# A nanobody against an MbcA/ParS/Xre antitoxin

The target is an MbcA/ParS/Xre antitoxin family protein from Achromobacter, possibly a single domain of it.

Target sequence: MPQPGPVAMSREYVVALYRGLRIVWLAELVFGDRDAARAWLDHPKVRLQGRAPLDTARTAREADLLERWLITIDEGNLI

The binder is a nanobody, a lone antibody domain with three binding loops, CDR1 to CDR3.

Starting sequence: QVQLVESGGGLVQPGGSLRLSCAASGIISNILRMGWYRQAPGKQRELVARSTSNGITNYADSVKGRFTISRDNDKSTVYLQMNSLKPEDTAVYYCNIMELLKETGEVEFSWGQGTQVTVSS

A model of the two together, with the target as the first chain:
């Protein structure tokens, strides 16, 4: 968070926050349990070269790939 | 590690009923979701019914009102009650469990071997 004094939030910052919120909500829907969703989102994945899923949601492209992965899990498909 | 054994399949006439069972062994507290899938010859495997650990259930449209998923926590068993069976329900039925491994944050799926359900005159 910026310090000190008032700092206008940039469009990029607001969009990044939106992406993170969408991923969290989708994971909660997929796993049906908030703690399980956080555990999945916060732990490093081999598929992500050691990065945690939530850390990869910085661009629209990365967020889209992560959302597709979560949808695949929700459908019961082996990945 | 969870091991799954399905039972209860067989041959039944249209309009009949069957109850499928899936007995789970191992560490059951990690299970987030249990479900039944089916695969008919020449078709892709499809979801039939699922139940989350928080009690949300989902059914395929083709089975709503006829099939009921339920759970017996004392026996670590999930059931699929299948009523008003139709020839279109003929398939191999598979039990599936989704786990989240808290140590690694990884999702794992376990599948049973399948049980045949045949509905014919």
């Amino acid at each position: 968070m910026p310090q000190p004094g008032p700092v206008a939030m940039s469009r990029e910052y607001v969009v990044a926050l939106y992406r993170g919120l969408r991923i969290v909500w989708l994971a909660e829907l997929v796993f049906g349990d908030r703690d399980a969703a956080r555990a999945w989102l916060d732990h490093p994945k081999v598929r992500l070269q050691g990065r945690a899923p939530l850390d990869t949601a910085r661009t629209a492209r990365e967020a889209d790939l992560l959302e597709r992965w979560l949808i695949t899990i929700d459908e019961g498909n082996l990945i | 590690q969870v091991q799954l054994v399905e039972s209860g399949g067989g041959l039944v006439q249209p309009g009949g009923s069957l109850r499928l069972s899936c007995a789970a062994s191992g560490i059951i507290s990690n299970i987030l979701r249990m479900g039944w899938y089916r695969q008919a010859p020449g078709k892709q495997r499809e979801l039939v019914a699922r139940s989350t650990s928080n009690g949300i259930t989902n059914y395929a449209d083709s089975v709503k009102g006829r099939f009921t998923i339920s759970r017996d926590n004392d026996k670590s068993t999930v059931y699929l009650q299948m009523n008003s069976l139709k020839p279109e329900d003929t398939a191999v039925y598979y039990c599936n469990i989704m786990e989240l491994l808290k140590e690694t944050g990884e999702v794992e799926f376990s599948w049973g071997q399948g049980t045949q359900v045949t509905v014919s005159s």

The site on the target includes helical residues Phe31, Ala36, Ala39, Trp40, Ile73 and Asp74, along with loops at Gly32–Asp33, His43–Lys45 and Gly76–Leu78. Numbering runs sequentially along each chain, without an antibody scheme.

All structures and binding effects here are computed predictions, not experimental findings. Each variant carries substitutions in the binder and is compared with its parent, the best design so far.

## CDR3 and the helical surface

What do Arg50His, Leu100Ile and Phe109Ser do to the starting design? Arg50 forms a salt bridge with target Asp74, Leu100 rests on target Ala36 and Trp40, and Phe109 covers target Ile73 and Gly76.

Prediction: The variant binds about as tightly, and the parent stays. The nanobody shifts, and both His50 and binder Arg33 end up without a salt bridge to Asp74. Ile100 meets target Ala39, Trp40 and His43, Ser109 hydrogen-bonds to target Asn77, and CDR2 finds new partners. These gains may offset the losses.

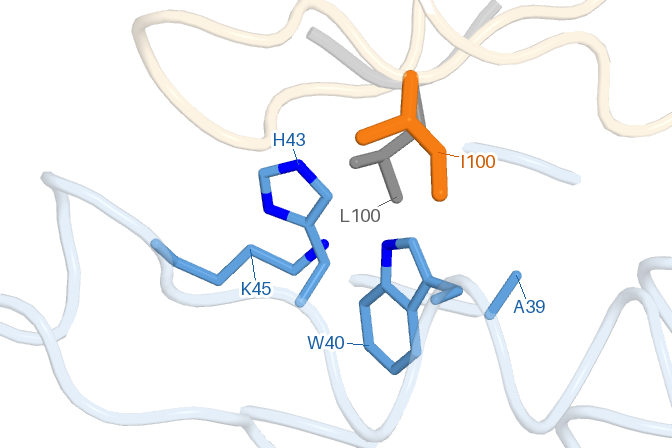
Leu100Ile near target Ala39, Trp40, His43 and Lys45, with the old binder laid onto the new pose (old side chain gray, new orange, target blue). These views use one predicted model apiece and draw its polar contacts as dashes; a bond that most other predictions lack is treated as absent in the text.

How about Leu100Arg with Phe109Gly, at those same contacts with target Trp40 and Ile73?

Prediction: Binding is far weaker, and the variant is dropped. No reliable pose emerges. Placing a charge against a nonpolar patch while deleting a side chain elsewhere plausibly costs too much packing.

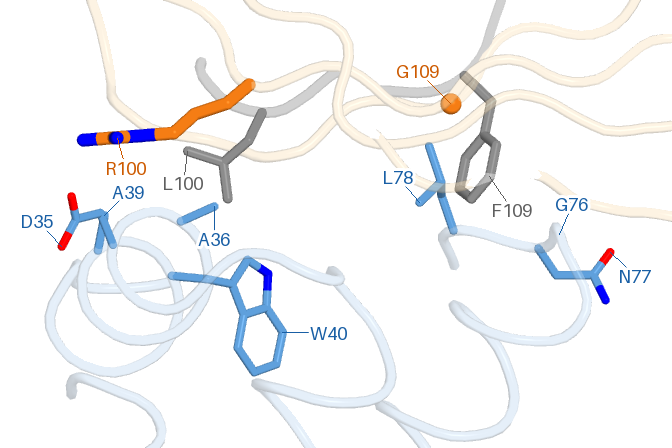
Leu100Arg and Phe109Gly with target Ala36, Trp40, Gly76 and Leu78.

Binder Gly105 hydrogen-bonds through its backbone to target Lys45, and Val107 touches target Phe31. What follows from Gly105Ala and Val107Ala?

Prediction: Binding is essentially unchanged, so the parent remains. Ala105 keeps the backbone bond and reaches target Ala39 and His43, while Ala107 trades Phe31 for Ile73. Added and lost packing may cancel.

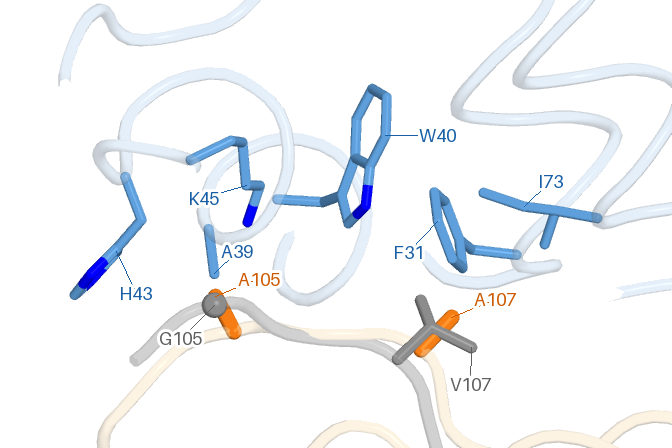
Gly105Ala and Val107Ala near target Phe31, Ala39, His43 and Ile73.

Binder Asn54, in CDR2, hydrogen-bonds to the backbone of target Gly32. What if Asn54Gly accompanies Gly105Tyr, beside target Lys45?

Prediction: This variant binds more tightly and becomes the parent. Tyr105 lies against target Ala39 and His43 and retains the backbone bond. Gly54 only grazes Gly32, but binder Thr52 now packs there, and Val107 reaches target Ile73. The ring may cover more surface and the glycine may let CDR2 settle, though their effects cannot be separated.

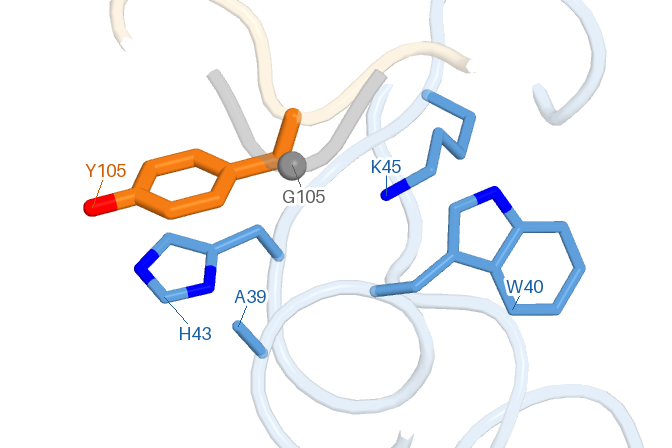
Gly105Tyr beside target Ala39, Trp40, His43 and Lys45.

## CDR1 and the patch around target Ile73

Binder Arg33 holds target Asp74 through a salt bridge and a backbone hydrogen bond, while Phe109 contacts target Ile73, Gly76 and Asn77. How do Arg33Tyr and Phe109Tyr fare?

Prediction: The pair binds more weakly and is set aside. Tyr33 bonds to the backbone of target Leu29 and Val30, and Tyr109 adds a bond to that of Ile73. These neutral contacts probably fail to replace the lost charge pair.

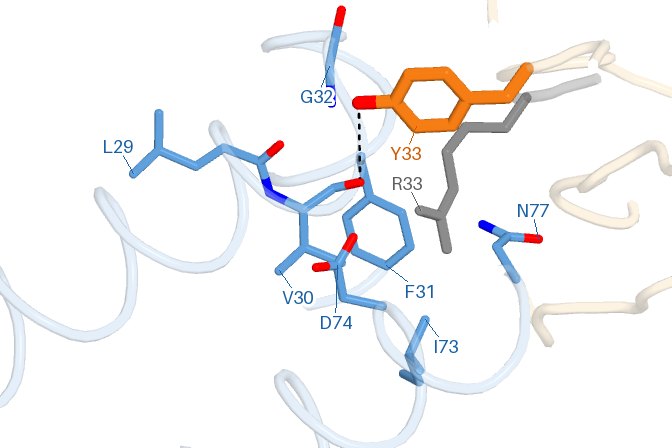
Arg33Tyr among target Leu29, Val30, Phe31 and Asp74.

In CDR1, Leu32 sits on target Phe31 and Ala36, whereas Glu103 in CDR3 has no lasting partner. What comes of Leu32Val with Glu103Arg?

Prediction: Binding is tighter, and both substitutions carry forward. Val32 keeps the same partners, and Arg103 makes no stable contact. Binder Thr52 and Gly54 gain hydrogen bonds to the backbone of target Gly32, and Ile56 packs against it. The shorter valine may let CDR2 approach, although the charge reversal could also contribute.

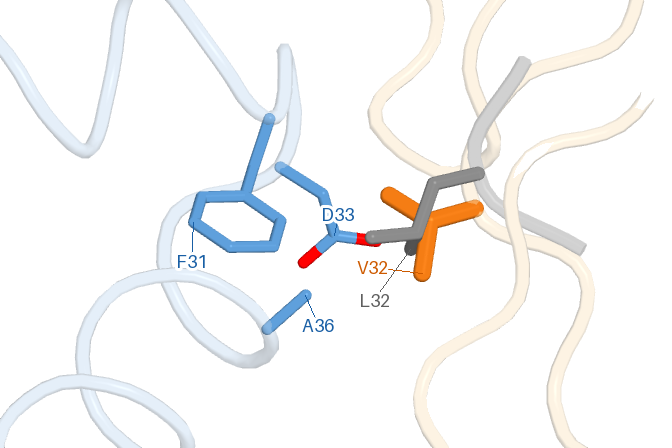
Leu32Val beside target Phe31, Asp33 and Ala36.

Binder Glu106 brushes target residues 44–46, Glu108 has no regular contact, and Phe109 lies on target Ile73 and Gly76. What is the effect of Glu106Asp, Glu108Leu and Phe109Ile?

Prediction: The variant binds more tightly and takes over as parent. Ile109 adds target Leu78, binder Met98 reaches Ile73, and framework Trp111 packs and hydrogen-bonds at Gly76. Tyr105 loses its bond to target Lys45, and positions 106 and 108 touch little or nothing. A compact branched side chain at 109 may make room for its neighbors, but it is not tested alone.

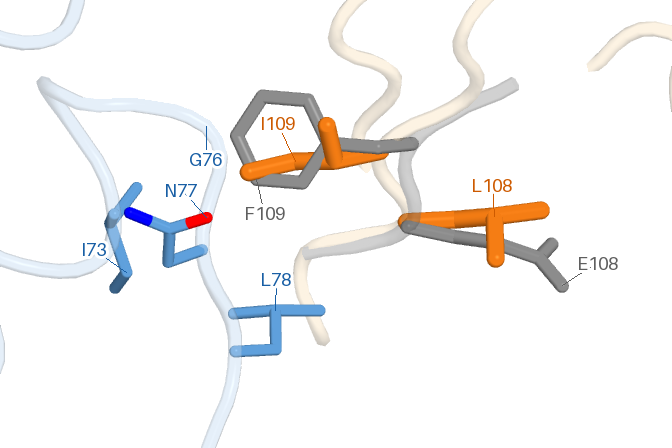
Phe109Ile and Glu108Leu near target Ile73, Gly76, Asn77 and Leu78.

## CDR2 and the loop at target Gly32

Binder Thr52 packs and hydrogen-bonds at target Gly32, which Gly55 only skims. Where do Thr52Asp and Gly55Leu lead?

Prediction: They bind much more weakly, and neither is kept. Asp52 loses the hydrogen bond, and Leu55 finds no partner. Binder Val32 leaves its patch, and Ser53 releases target Asp33. Aspartate cannot donate a bond as threonine does, and leucine may distort the turn.

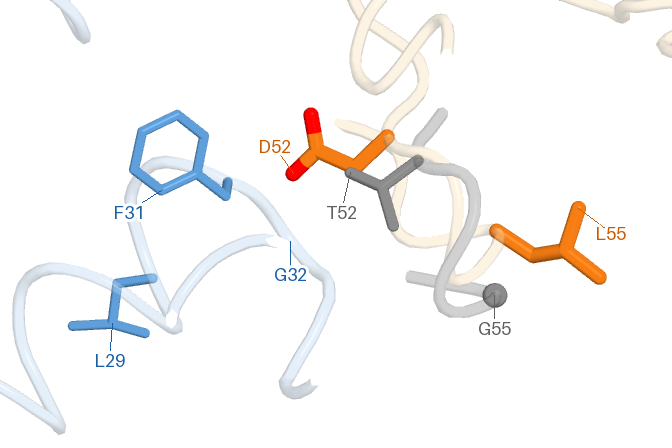
Thr52Asp and Gly55Leu near target Leu29, Phe31 and Gly32.

Binder Val32 and Met98 share target Phe31, and the backbone of Gly54 bonds to target Gly32 and Asp33. What happens with Val32His, Gly54Ser and Met98His?

Prediction: Binding is much weaker, leaving the parent in place. His32 bonds to the Phe31 backbone but loses target Ala36, and His98 keeps only target Ile73. Ser54 bonds to Gly32 without the glycine's backbone pairing. Polar rings may suit this nonpolar patch poorly, and the serine may share the blame.

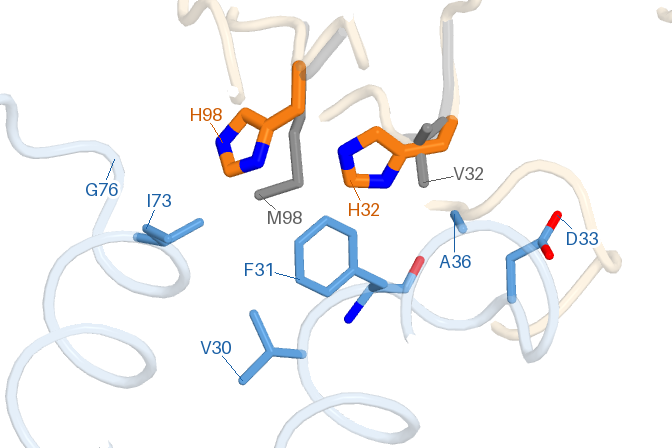
Val32His and Met98His around target Phe31, Ala36 and Ile73.

And if Gly54Ser, at that same backbone pairing, comes with Asp106Arg, on the fringe of target Lys45?

Prediction: This variant also binds far more weakly and is discarded. Ser54 again lacks the glycine's bonds, Arg106 has no settled contact, and binder Val32 loses target Phe31. The recurring loss suggests little room for a side chain at 54, though arginine near a lysine could also hurt.

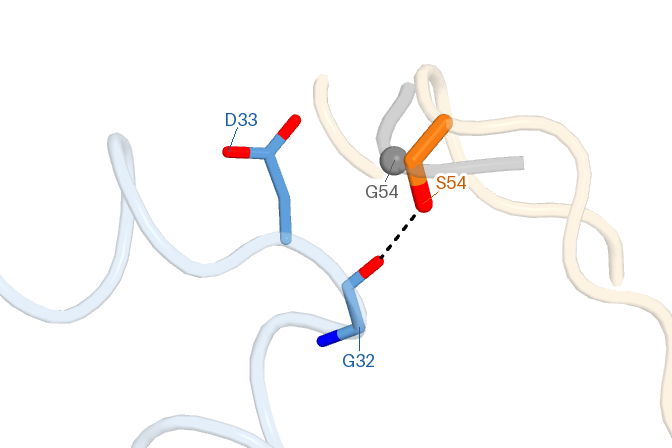
Gly54Ser beside target Gly32 and Asp33.

## Contacts across the binding loops

Binder Val32 touches target Phe31 and Ala36, and Tyr105 covers target Ala39 and His43. What do Val32Leu and Tyr105Gly, both starting residues, do here?

Prediction: Binding is far weaker, so the parent stands. The pose is too uncertain to read contacts from. Both residues were accommodated at the start, so their effect seems to depend on the other substitutions.

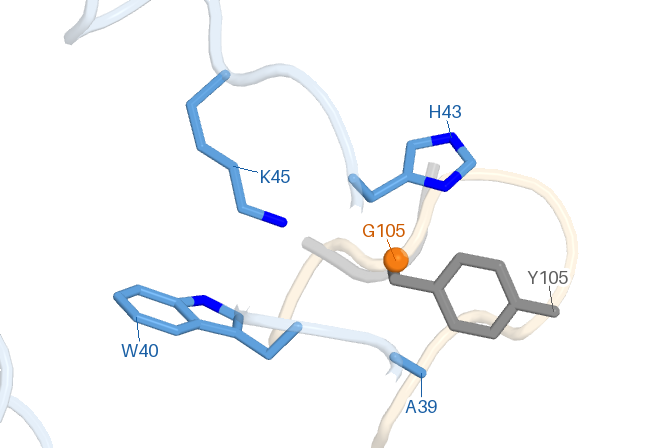
Tyr105Gly near target Ala39, Trp40, His43 and Lys45.

Binder Ser53 hydrogen-bonds to target Asp33, Asp106 grazes target Lys45, and Ile109 spans target Ile73, Gly76 and Leu78. How do Ser53Pro, Asp106Glu and Ile109Leu compare?

Prediction: They bind much more weakly and are not retained. Pro53 loses its contact, Gly54 its backbone bonds, and Val32 its hold on target Phe31. Leu109 swaps Ile73 for Asn77, while Glu106 gains contacts at target Lys45 and Val46. Proline, rigid and unable to donate a hydrogen bond, may disrupt CDR2.

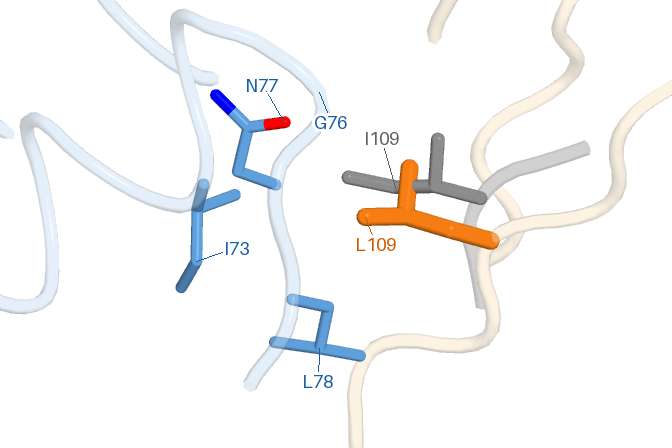
Ile109Leu near target Ile73, Gly76, Asn77 and Leu78.

Binder Arg33 and Arg50 both form salt bridges with target Asp74. What results from Arg33Phe and Arg50Phe?

Prediction: The variant binds far more weakly and goes no further. It has no dependable pose. Phenylalanines would probably crowd Asp74 while leaving its charge unpaired.

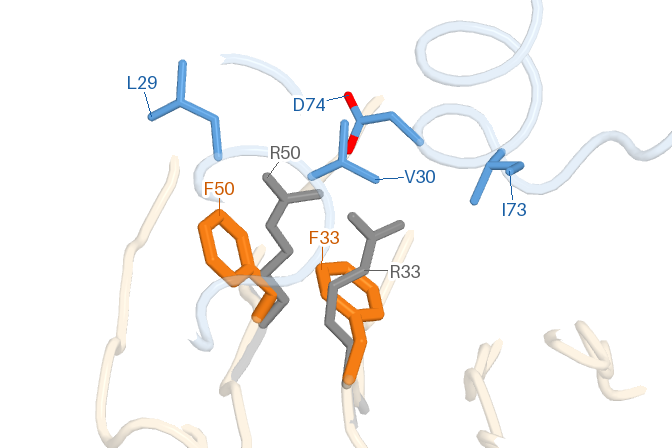
Arg33Phe and Arg50Phe near target Leu29, Val30, Ile73 and Asp74, with the variant laid onto the parent's pose.

Binder Ser53 bonds to target Asp33, Ile56 rests on target Gly32, and Val107 contacts target Phe31 and Ile73. What about Ser53Tyr, Ile56Gln and Val107Phe?

Prediction: Binding is much weaker, and the parent is kept. With no trustworthy placement, the cause is unclear, though the rings may be too large for their spaces.

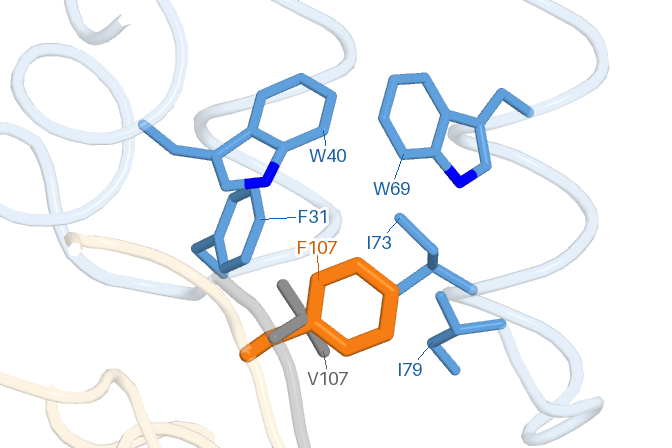
Val107Phe near target Phe31, Trp40, Trp69 and Ile73.

Binder Gly54 pairs with the backbone of target Gly32, and Ile109 reaches from target Ile73 to Leu78. What does restoring the starting residues through Gly54Asn and Ile109Phe do?

Prediction: The variant binds far more weakly and is passed over. Asn54 only skirts the target loop, and Phe109 loses Gly76 and Leu78 while picking up Asn77. Binder Val32, Ile56 and Trp111 also lose contacts, suggesting that the added bulk prevents a close fit.

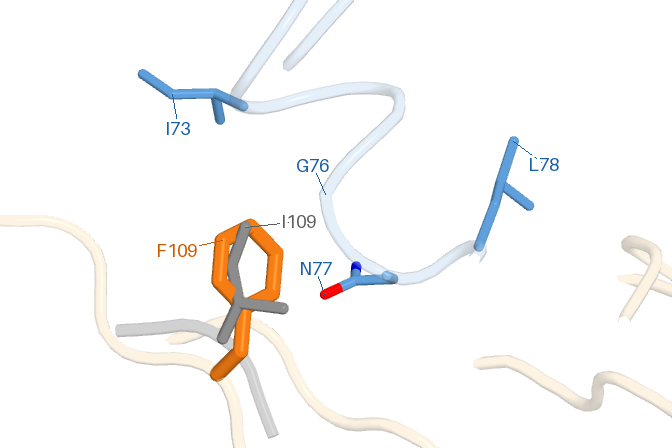
Ile109Phe beside target Ile73, Gly76, Asn77 and Leu78.

How do Arg33Met and Arg50Ile, at the salt bridges to target Asp74, behave with Tyr105Phe, on target Ala39 and His43?

Prediction: Much weaker binding leaves the parent unchanged. No convincing pose is found. Losing both positive charges seems a likelier cause than losing the tyrosine hydroxyl, but neither is isolated.

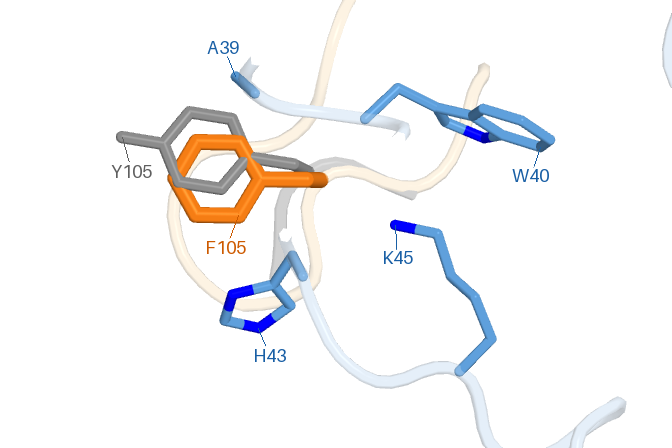
Tyr105Phe near target Ala39, Trp40, His43 and Lys45.

## The whole interface

The best design carries Leu32Val, Asn54Gly, Glu103Arg, Gly105Tyr, Glu106Asp, Glu108Leu and Phe109Ile. It is predicted to bind far more tightly than the start, with a confidently modelled interface.

Final sequence: QVQLVESGGGLVQPGGSLRLSCAASGIISNIVRMGWYRQAPGKQRELVARSTSGGITNYADSVKGRFTISRDNDKSTVYLQMNSLKPEDTAVYYCNIMELLKRTYDVLISWGQGTQVTVSS

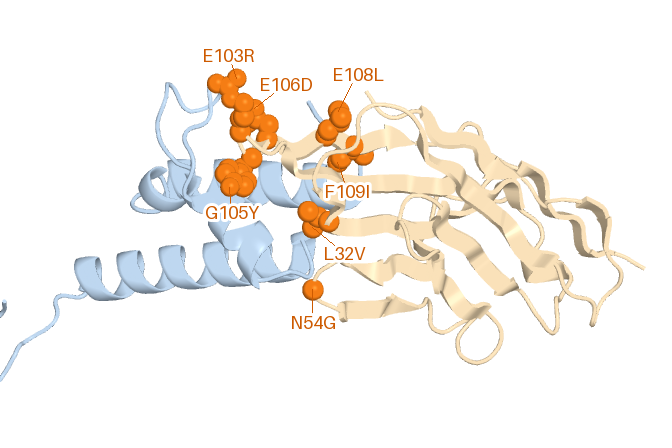
The final complex, with the target pale blue, the binder pale orange and side chains that differ from the start as orange spheres.

## What this target wants

The predictions favor nonpolar side chains of moderate size: binder Val32, Met98 and Val107 around target Phe31, Leu100 on target Ala36 and Trp40, and Ile109 beside Trp111 along target Ile73 to Leu78. Tyr105 covers target Ala39 and His43, while binder positions 103, 106 and 108 contribute little direct contact.

They also favor positive charge facing target Asp74, from binder Arg33 and Arg50, although one early, shifted pose manages without those bridges. At target Gly32 and Asp33, they favor a close-fitting CDR2, with small hydrogen-bond donors at 52 and 53, glycine at 54 and isoleucine at 56.

Since every variant combines substitutions, single-position preferences remain inferences. With that caution, the predictions argue against added bulk or proline in the CDR2 turn, histidine or arginine on the nonpolar patches, and hydrophobic replacements for the arginines facing Asp74.